Biochemist: The target is a CYTH-like phosphatase from unclassified Caudoviricetes, possibly just one domain of it.

Target sequence: MALEIERRWLIDLDKVPSGLISNENTVYIRQFYDKDKVRFRYQKNRTDNNVTCFKTIKTGEGLVRTENENIISVEIFLQKYEESSAPEMVIKERVKIPFHDVIIELDRFYYLGDLVIAEIEFPDEVSANNFTNIPDWFGKEITNEKGLSNYDLFVKINKE

Starting nanobody, numbered sequentially: QVQLQESGGGLVQAGGSLRLSCAASGRTLGDDILGWFRQAPGTEREFVAAILWDTGTAYYADSVKGRFTISIDKAKNTVYLQMNSLKPEDTAVYYCAADIRGGNRRGYDYWGQGTQVTVSS

Predicted starting complex, target first:
Amino acid sequence: MALEIERRWLIDLDKVPSGLISNENTVYIRQFYDKDKVRFRYQKNRTDNNVTCFKTIKTGEGLVRTENENIISVEIFLQKYEESSAPEMVIKERVKIPFHDVIIELDRFYYLGDLVIAEIEFPDEVSANNFTNIPDWFGKEITNEKGLSNYDLFVKINKE
Amino acid sequence: QVQLQESGGGLVQAGGSLRLSCAASGRTLGDDILGWFRQAPGTEREFVAAILWDTGTAYYADSVKGRFTISIDKAKNTVYLQMNSLKPEDTAVYYCAADIRGGNRRGYDYWGQGTQVTVSS
């Protein structure tokens, strides 16, 4: 079990500087949650088509969360999908953008009204709180906003 | 906009084999999940096997594991179900289904019309 310290912002894709998004730094992600709120993720690297799957449990909200993540086989991912009655998945493309001493993870969600979210993970709370070099193309900070977590989006698309 | 067409069903004696095909048309498959389901009269539809198109990784229901094999031919945009050591309990209408990115994103949103498999004792 590890701490995840993360800040999040809404992004207008039209404001993202040209050249930051390419297949070379992009991963394709599909994910769903089971009845116990365990997340199963399929992740494909667009450069080499390498696939990694994850089983993840996150607890908490906002800046600091507890995370337990394990690599699982593609077969286990598919097993859990079928056992969960093949729910609608949250689908996104993630681009990793180096920025000073951090990495911006820019998520472009499919089928969610052009939703784009940037995330930055920090080694500790002090680093997160001291990060003030916010790119001018970042929008509203949503670190503490409810309703925009991957789980919240998953629940929303499966209720409709 | 995707269409699934099953074929290969029929009557076979217990212990025999059949190969079902499911041809997909309307788009090239990619990051999609294809599955086989079956339904006997008076029962709920049950999962048989699934395959991730991109990796070829398969998962099977316990009732068919070791006897059935799901496979793909990417050039023909087709999924197969090889059914060996068939039992009367395998008698059902078999459906091909797909979770296709770019559709309505409703899990298995696309279904074929089904093909009857009858296993006689």

Structural biologist: All structures and binding effects here are computed from modelled interfaces, not measured.

Biochemist: The first round is T57S in the binder's CDR2, where threonine rests against target V74 and E75. Is it worth making?

Structural biologist: Probably, yes. A gain in binding is predicted, so this becomes the template, the design the next swap builds on. Serine keeps V74 and lets go of E75, while binder L52 picks up V74 and binder A50 loses target E82. Dropping a methyl group may let the loop settle differently against this helix.

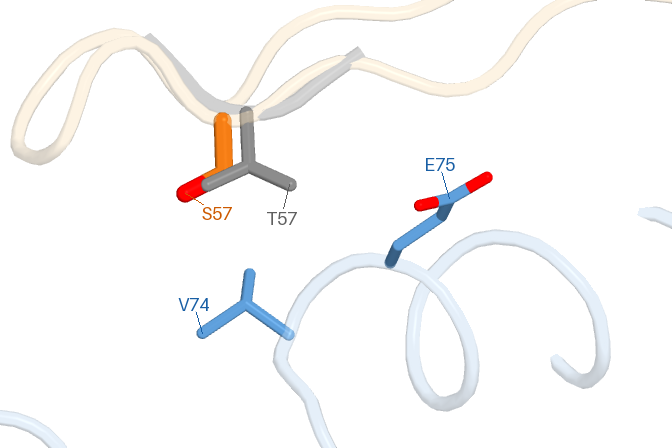
T57S beside target V74 and E75, with the old side chain gray, the new one orange and target residues blue. Throughout, dashed lines are the polar contacts of just the one model drawn; some don't hold up in repeat predictions, and the text doesn't count them.

Biochemist: Binder Y59, also in CDR2, lies against target L78, Q79 and E82. Would Y59W hold the target more firmly?

Structural biologist: No, less firmly, the models say, so tyrosine stays. Tryptophan touches the same residues, and contacts even appear elsewhere, including a hydrogen bond from binder S57 to target E75. The contacts don't explain the loss.

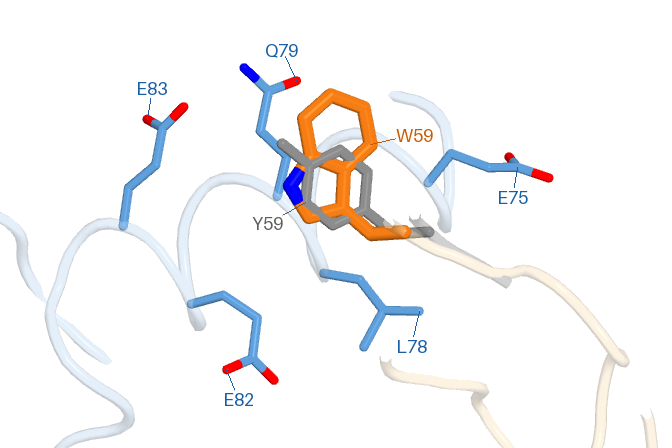
Y59W with target E75, L78, Q79, E82 and E83.

Biochemist: In CDR3, D99 forms a salt bridge with target R30 and a hydrogen bond with target Y81. Tighter or looser after D99Y?

Structural biologist: Much looser, by prediction, and the template keeps D99. The variant has no reliable placement on the target. Presumably it suffers from losing the charge that pairs with R30, and the bulky ring may be hard to accommodate too.

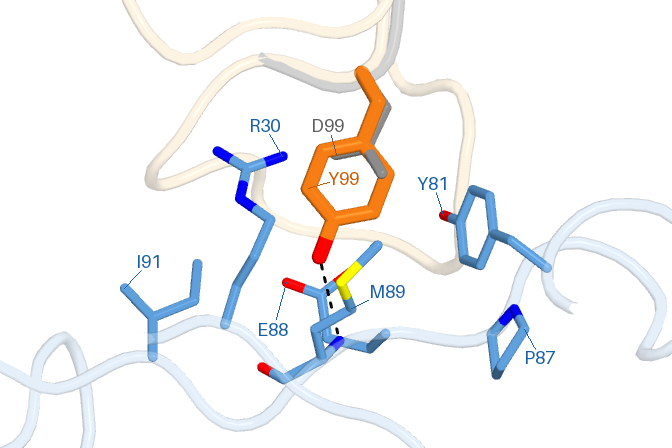
D99Y with target R30, Y81, M89 and nearby residues.

Biochemist: What about D32I in CDR1, where the aspartate only grazes target R30? Worth it?

Structural biologist: Probably not; binding is predicted to fall, and the swap is dropped. Isoleucine also just brushes R30, so the contacts offer no clear reason.

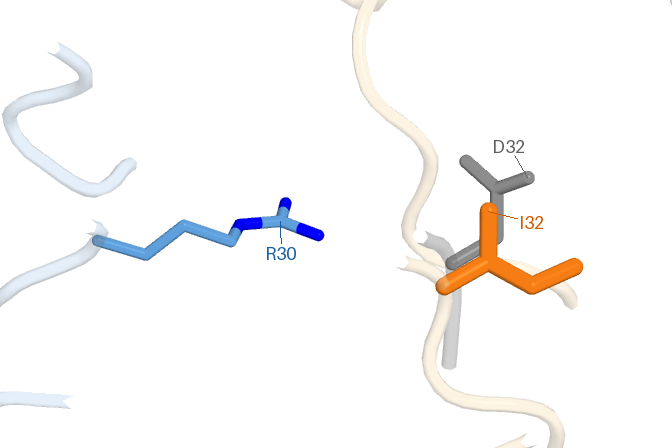
D32I near target R30.

Biochemist: Would D32Y, at that same marginal contact, give a firmer hold?

Structural biologist: No, a weaker one is expected, so D32 remains. Tyrosine makes no more of R30 than isoleucine does. Both remove a negative charge near an arginine, so aspartate may help through longer-range attraction, or it may support the loop's shape.

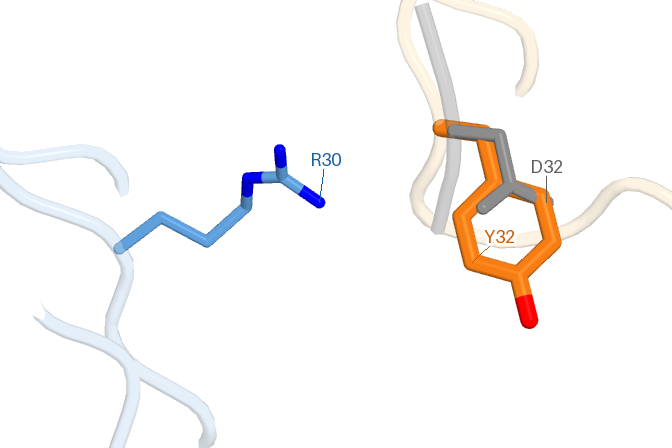
D32Y near target R30.

Biochemist: In the template, CDR3's R101 leans on target Y28, Y110 and Y111 and hydrogen-bonds to Y110. Tighter or looser with R101P?

Structural biologist: Tighter in the prediction, and it joins T57S in the template. Proline retains only Y28 in this model, so added contact isn't the explanation. It may stiffen the loop in a useful shape, or it may help by removing a positive charge near target R30 and R46.

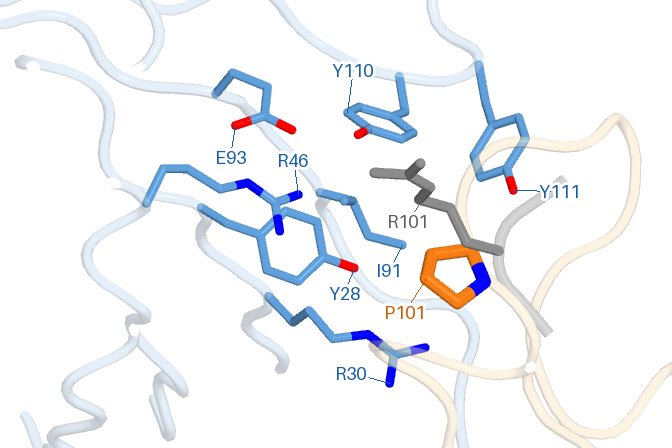
R101P with target Y28, R30, R46, Y110, Y111 and their neighbours.

Biochemist: Next door, binder I100 makes only glancing contact with target Y111. Is I100F worthwhile?

Structural biologist: Probably not; computed binding drops, and isoleucine stays. Phenylalanine finds no consistent partner on the target. The ring might disturb CDR3 itself, though the contacts can't establish that.

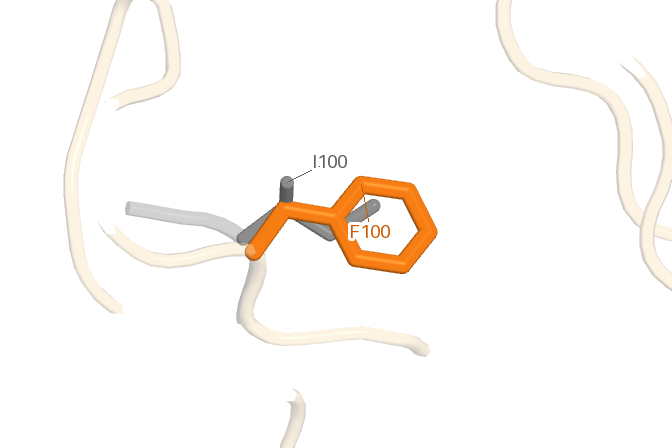
I100F, with no target residue close enough to be drawn.

Biochemist: Back in CDR2, D54 sits against target K44 and forms a salt bridge with it. Would the binder grip more firmly with D54R?

Structural biologist: No, far less firmly, according to the prediction, so D54 is kept. No dependable bound arrangement emerges. Reversing the charge puts an arginine next to a lysine, probably turning attraction into repulsion.

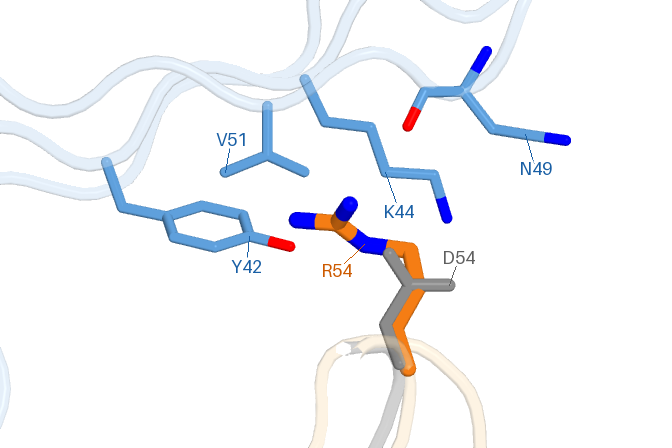
D54R laid onto the earlier design's pose, with target Y42, K44, N49 and V51.

Biochemist: CDR3's Y108 nestles against target Y81, E82 and A86, with a hydrogen bond to E82. Tighter or looser after Y108F?

Structural biologist: Much looser in the models, and the template retains tyrosine. Phenylalanine still meets Y81 and A86 but loses E82 altogether. New contacts from binder I33 and D99 to target R30 don't make up for it. Since the swap removes only a hydroxyl, that group's bond to E82 is very likely an important anchor.

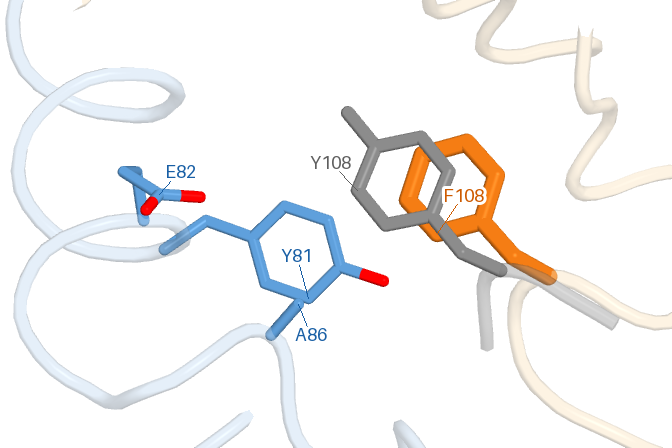
Y108F with target Y81, E82 and A86.

Biochemist: In CDR1, D31 touches target Y28 and forms salt bridges with target K44 and R46. Is D31E worth a try?

Structural biologist: Probably, yes. Predicted binding improves, and E31 enters the template. Glutamate preserves those interactions, adds close contact with target Y42 and K44, and makes a backbone hydrogen bond to target R30. Binder D54 also regains a hydrogen bond to Y42. The extra methylene seems to give better reach into this basic patch while keeping the charge that suits it.

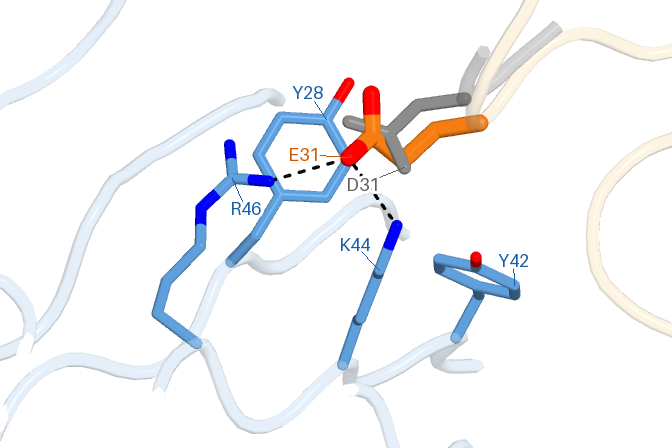
D31E with target Y28, Y42, K44 and R46.

Biochemist: CDR2's L52 now contacts target Y42 and V74. Would L52M make the hold firmer?

Structural biologist: Yes, a firmer hold is predicted, and the template takes M52. Methionine keeps those partners and extends to target F77 and L78, while binder Y59 gains target E75. A flexible, unbranched side chain probably follows this hydrophobic surface more closely.

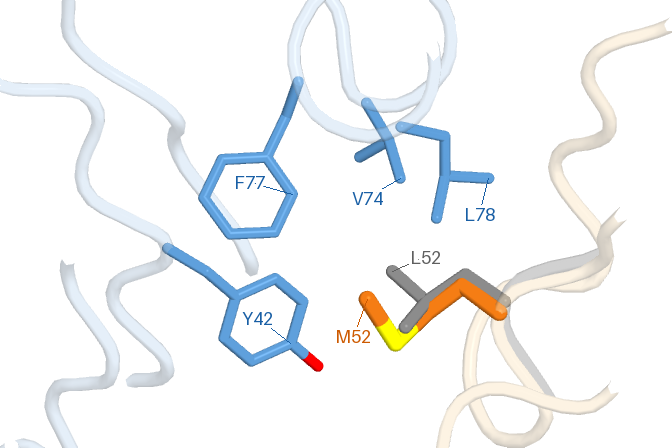
L52M with target Y42, V74, F77 and L78.

Biochemist: With that methionine against target Y42, V74, F77 and L78, is binding tighter or looser after M52F?

Structural biologist: Looser, as modelled, so methionine stays. Phenylalanine reaches the same residues, but binder E31 loses target Y42, even as the backbone of binder R105 and R106 gains hydrogen bonds to target E88. A rigid ring may fit less comfortably, which suggests that shape matters here as well as hydrophobicity.

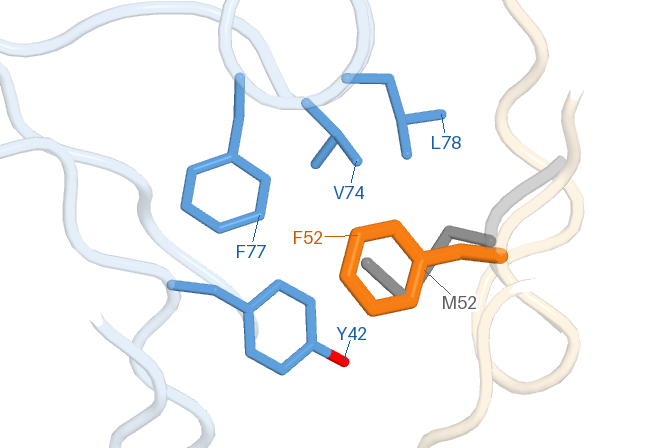
M52F with target Y42, V74, F77 and L78.

Biochemist: Binder D99 still pairs with target R30, and now rests on target Y81 as well as hydrogen-bonding to it. Is D99I worth it?

Structural biologist: Probably not; binding is expected to weaken, and the template is unchanged. Isoleucine touches Y81 but can form neither the salt bridge nor the hydrogen bond. Binder E31, Y59 and Y108 each lose contact with a target residue too, so aspartate may help seat the wider interface.

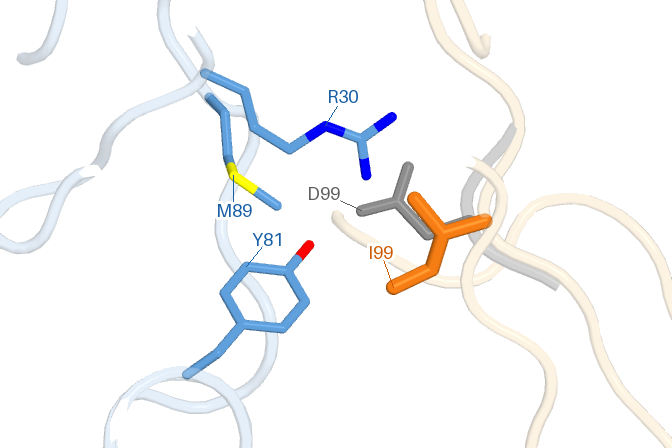
D99I with target R30, Y81 and M89.

Biochemist: In this template, D54 has a hydrogen bond to target Y42 alongside its salt bridge to K44. Would D54R hold on more firmly here?

Structural biologist: No, the predicted hold is far weaker, and D54 stays. Again the models cannot settle on a bound position. The likely clash of charges with K44 persists despite the swaps adopted nearby.

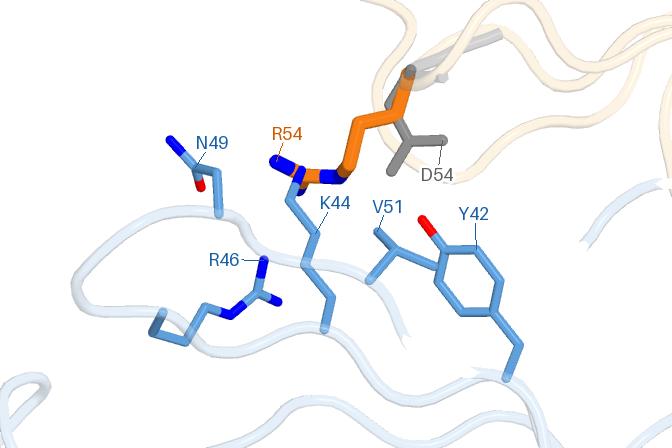
D54R laid onto the earlier design's pose, with target Y42, K44, R46, N49 and V51.

Biochemist: And D99M, replacing the aspartate that engages target R30 and Y81? Tighter or looser?

Structural biologist: Looser, the calculations suggest, so it isn't kept. Methionine reaches target Y81 and M89 but gives up the polar bonds, and binder Y59 and Y108 lose target E75 and Y81, respectively. Tyrosine, isoleucine and methionine all lack the negative charge, which points to the R30 salt bridge as something hydrophobic contact doesn't replace.

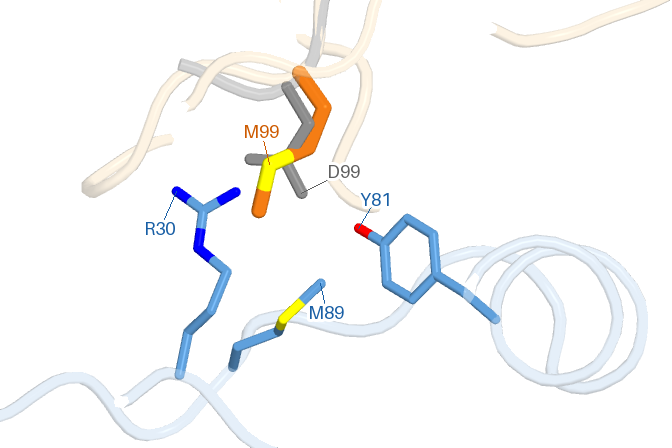
D99M with target R30, Y81 and M89.

Biochemist: Which design comes out best overall?

Structural biologist: The one carrying T57S+R101P+D31E+L52M. It is predicted to bind far better than the starting nanobody, with a confidently modelled interface.

Final sequence: QVQLQESGGGLVQAGGSLRLSCAASGRTLGEDILGWFRQAPGTEREFVAAIMWDTGSAYYADSVKGRFTISIDKAKNTVYLQMNSLKPEDTAVYYCAADIPGGNRRGYDYWGQGTQVTVSS

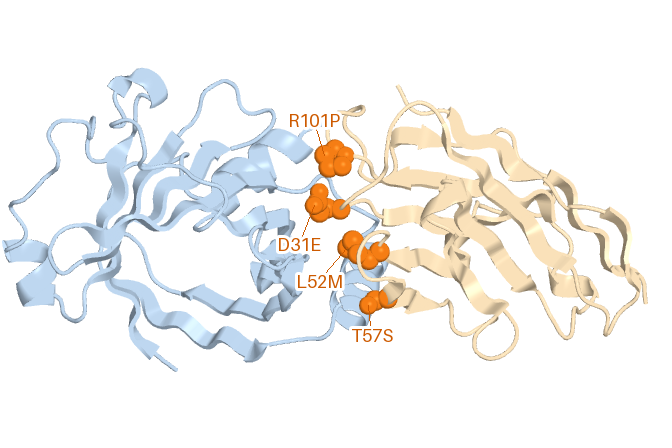
The final complex, with the target pale blue, the binder pale orange and the side chains that differ from the start as orange spheres.

Biochemist: So what does this target want from a binder?

Structural biologist: The predictions favor acidic side chains facing its basic patch: glutamate at binder position 31 for target K44 and R46, aspartate at 54 for K44, and aspartate at 99 for R30 and Y81. At 108 they favor tyrosine, whose hydroxyl bonds to target E82.

For the surface formed by target Y42, V74, F77 and L78, they prefer flexible methionine at binder position 52, with a small serine at 57 and tyrosine at 59 along the helix. Proline is preferred to arginine at 101, where it meets target R30, I91 and Y111 in the final model. Binder I33, F47 and T55 also contact the target, but no round tests them.

The models argue against a positive charge at 54, trading the acid at 32 or 99 for a hydrophobic side chain, losing the hydroxyl at 108, and introducing bulkier aromatics at 52, 59 or 100. Matching charge and shape appears to count for more than adding contact.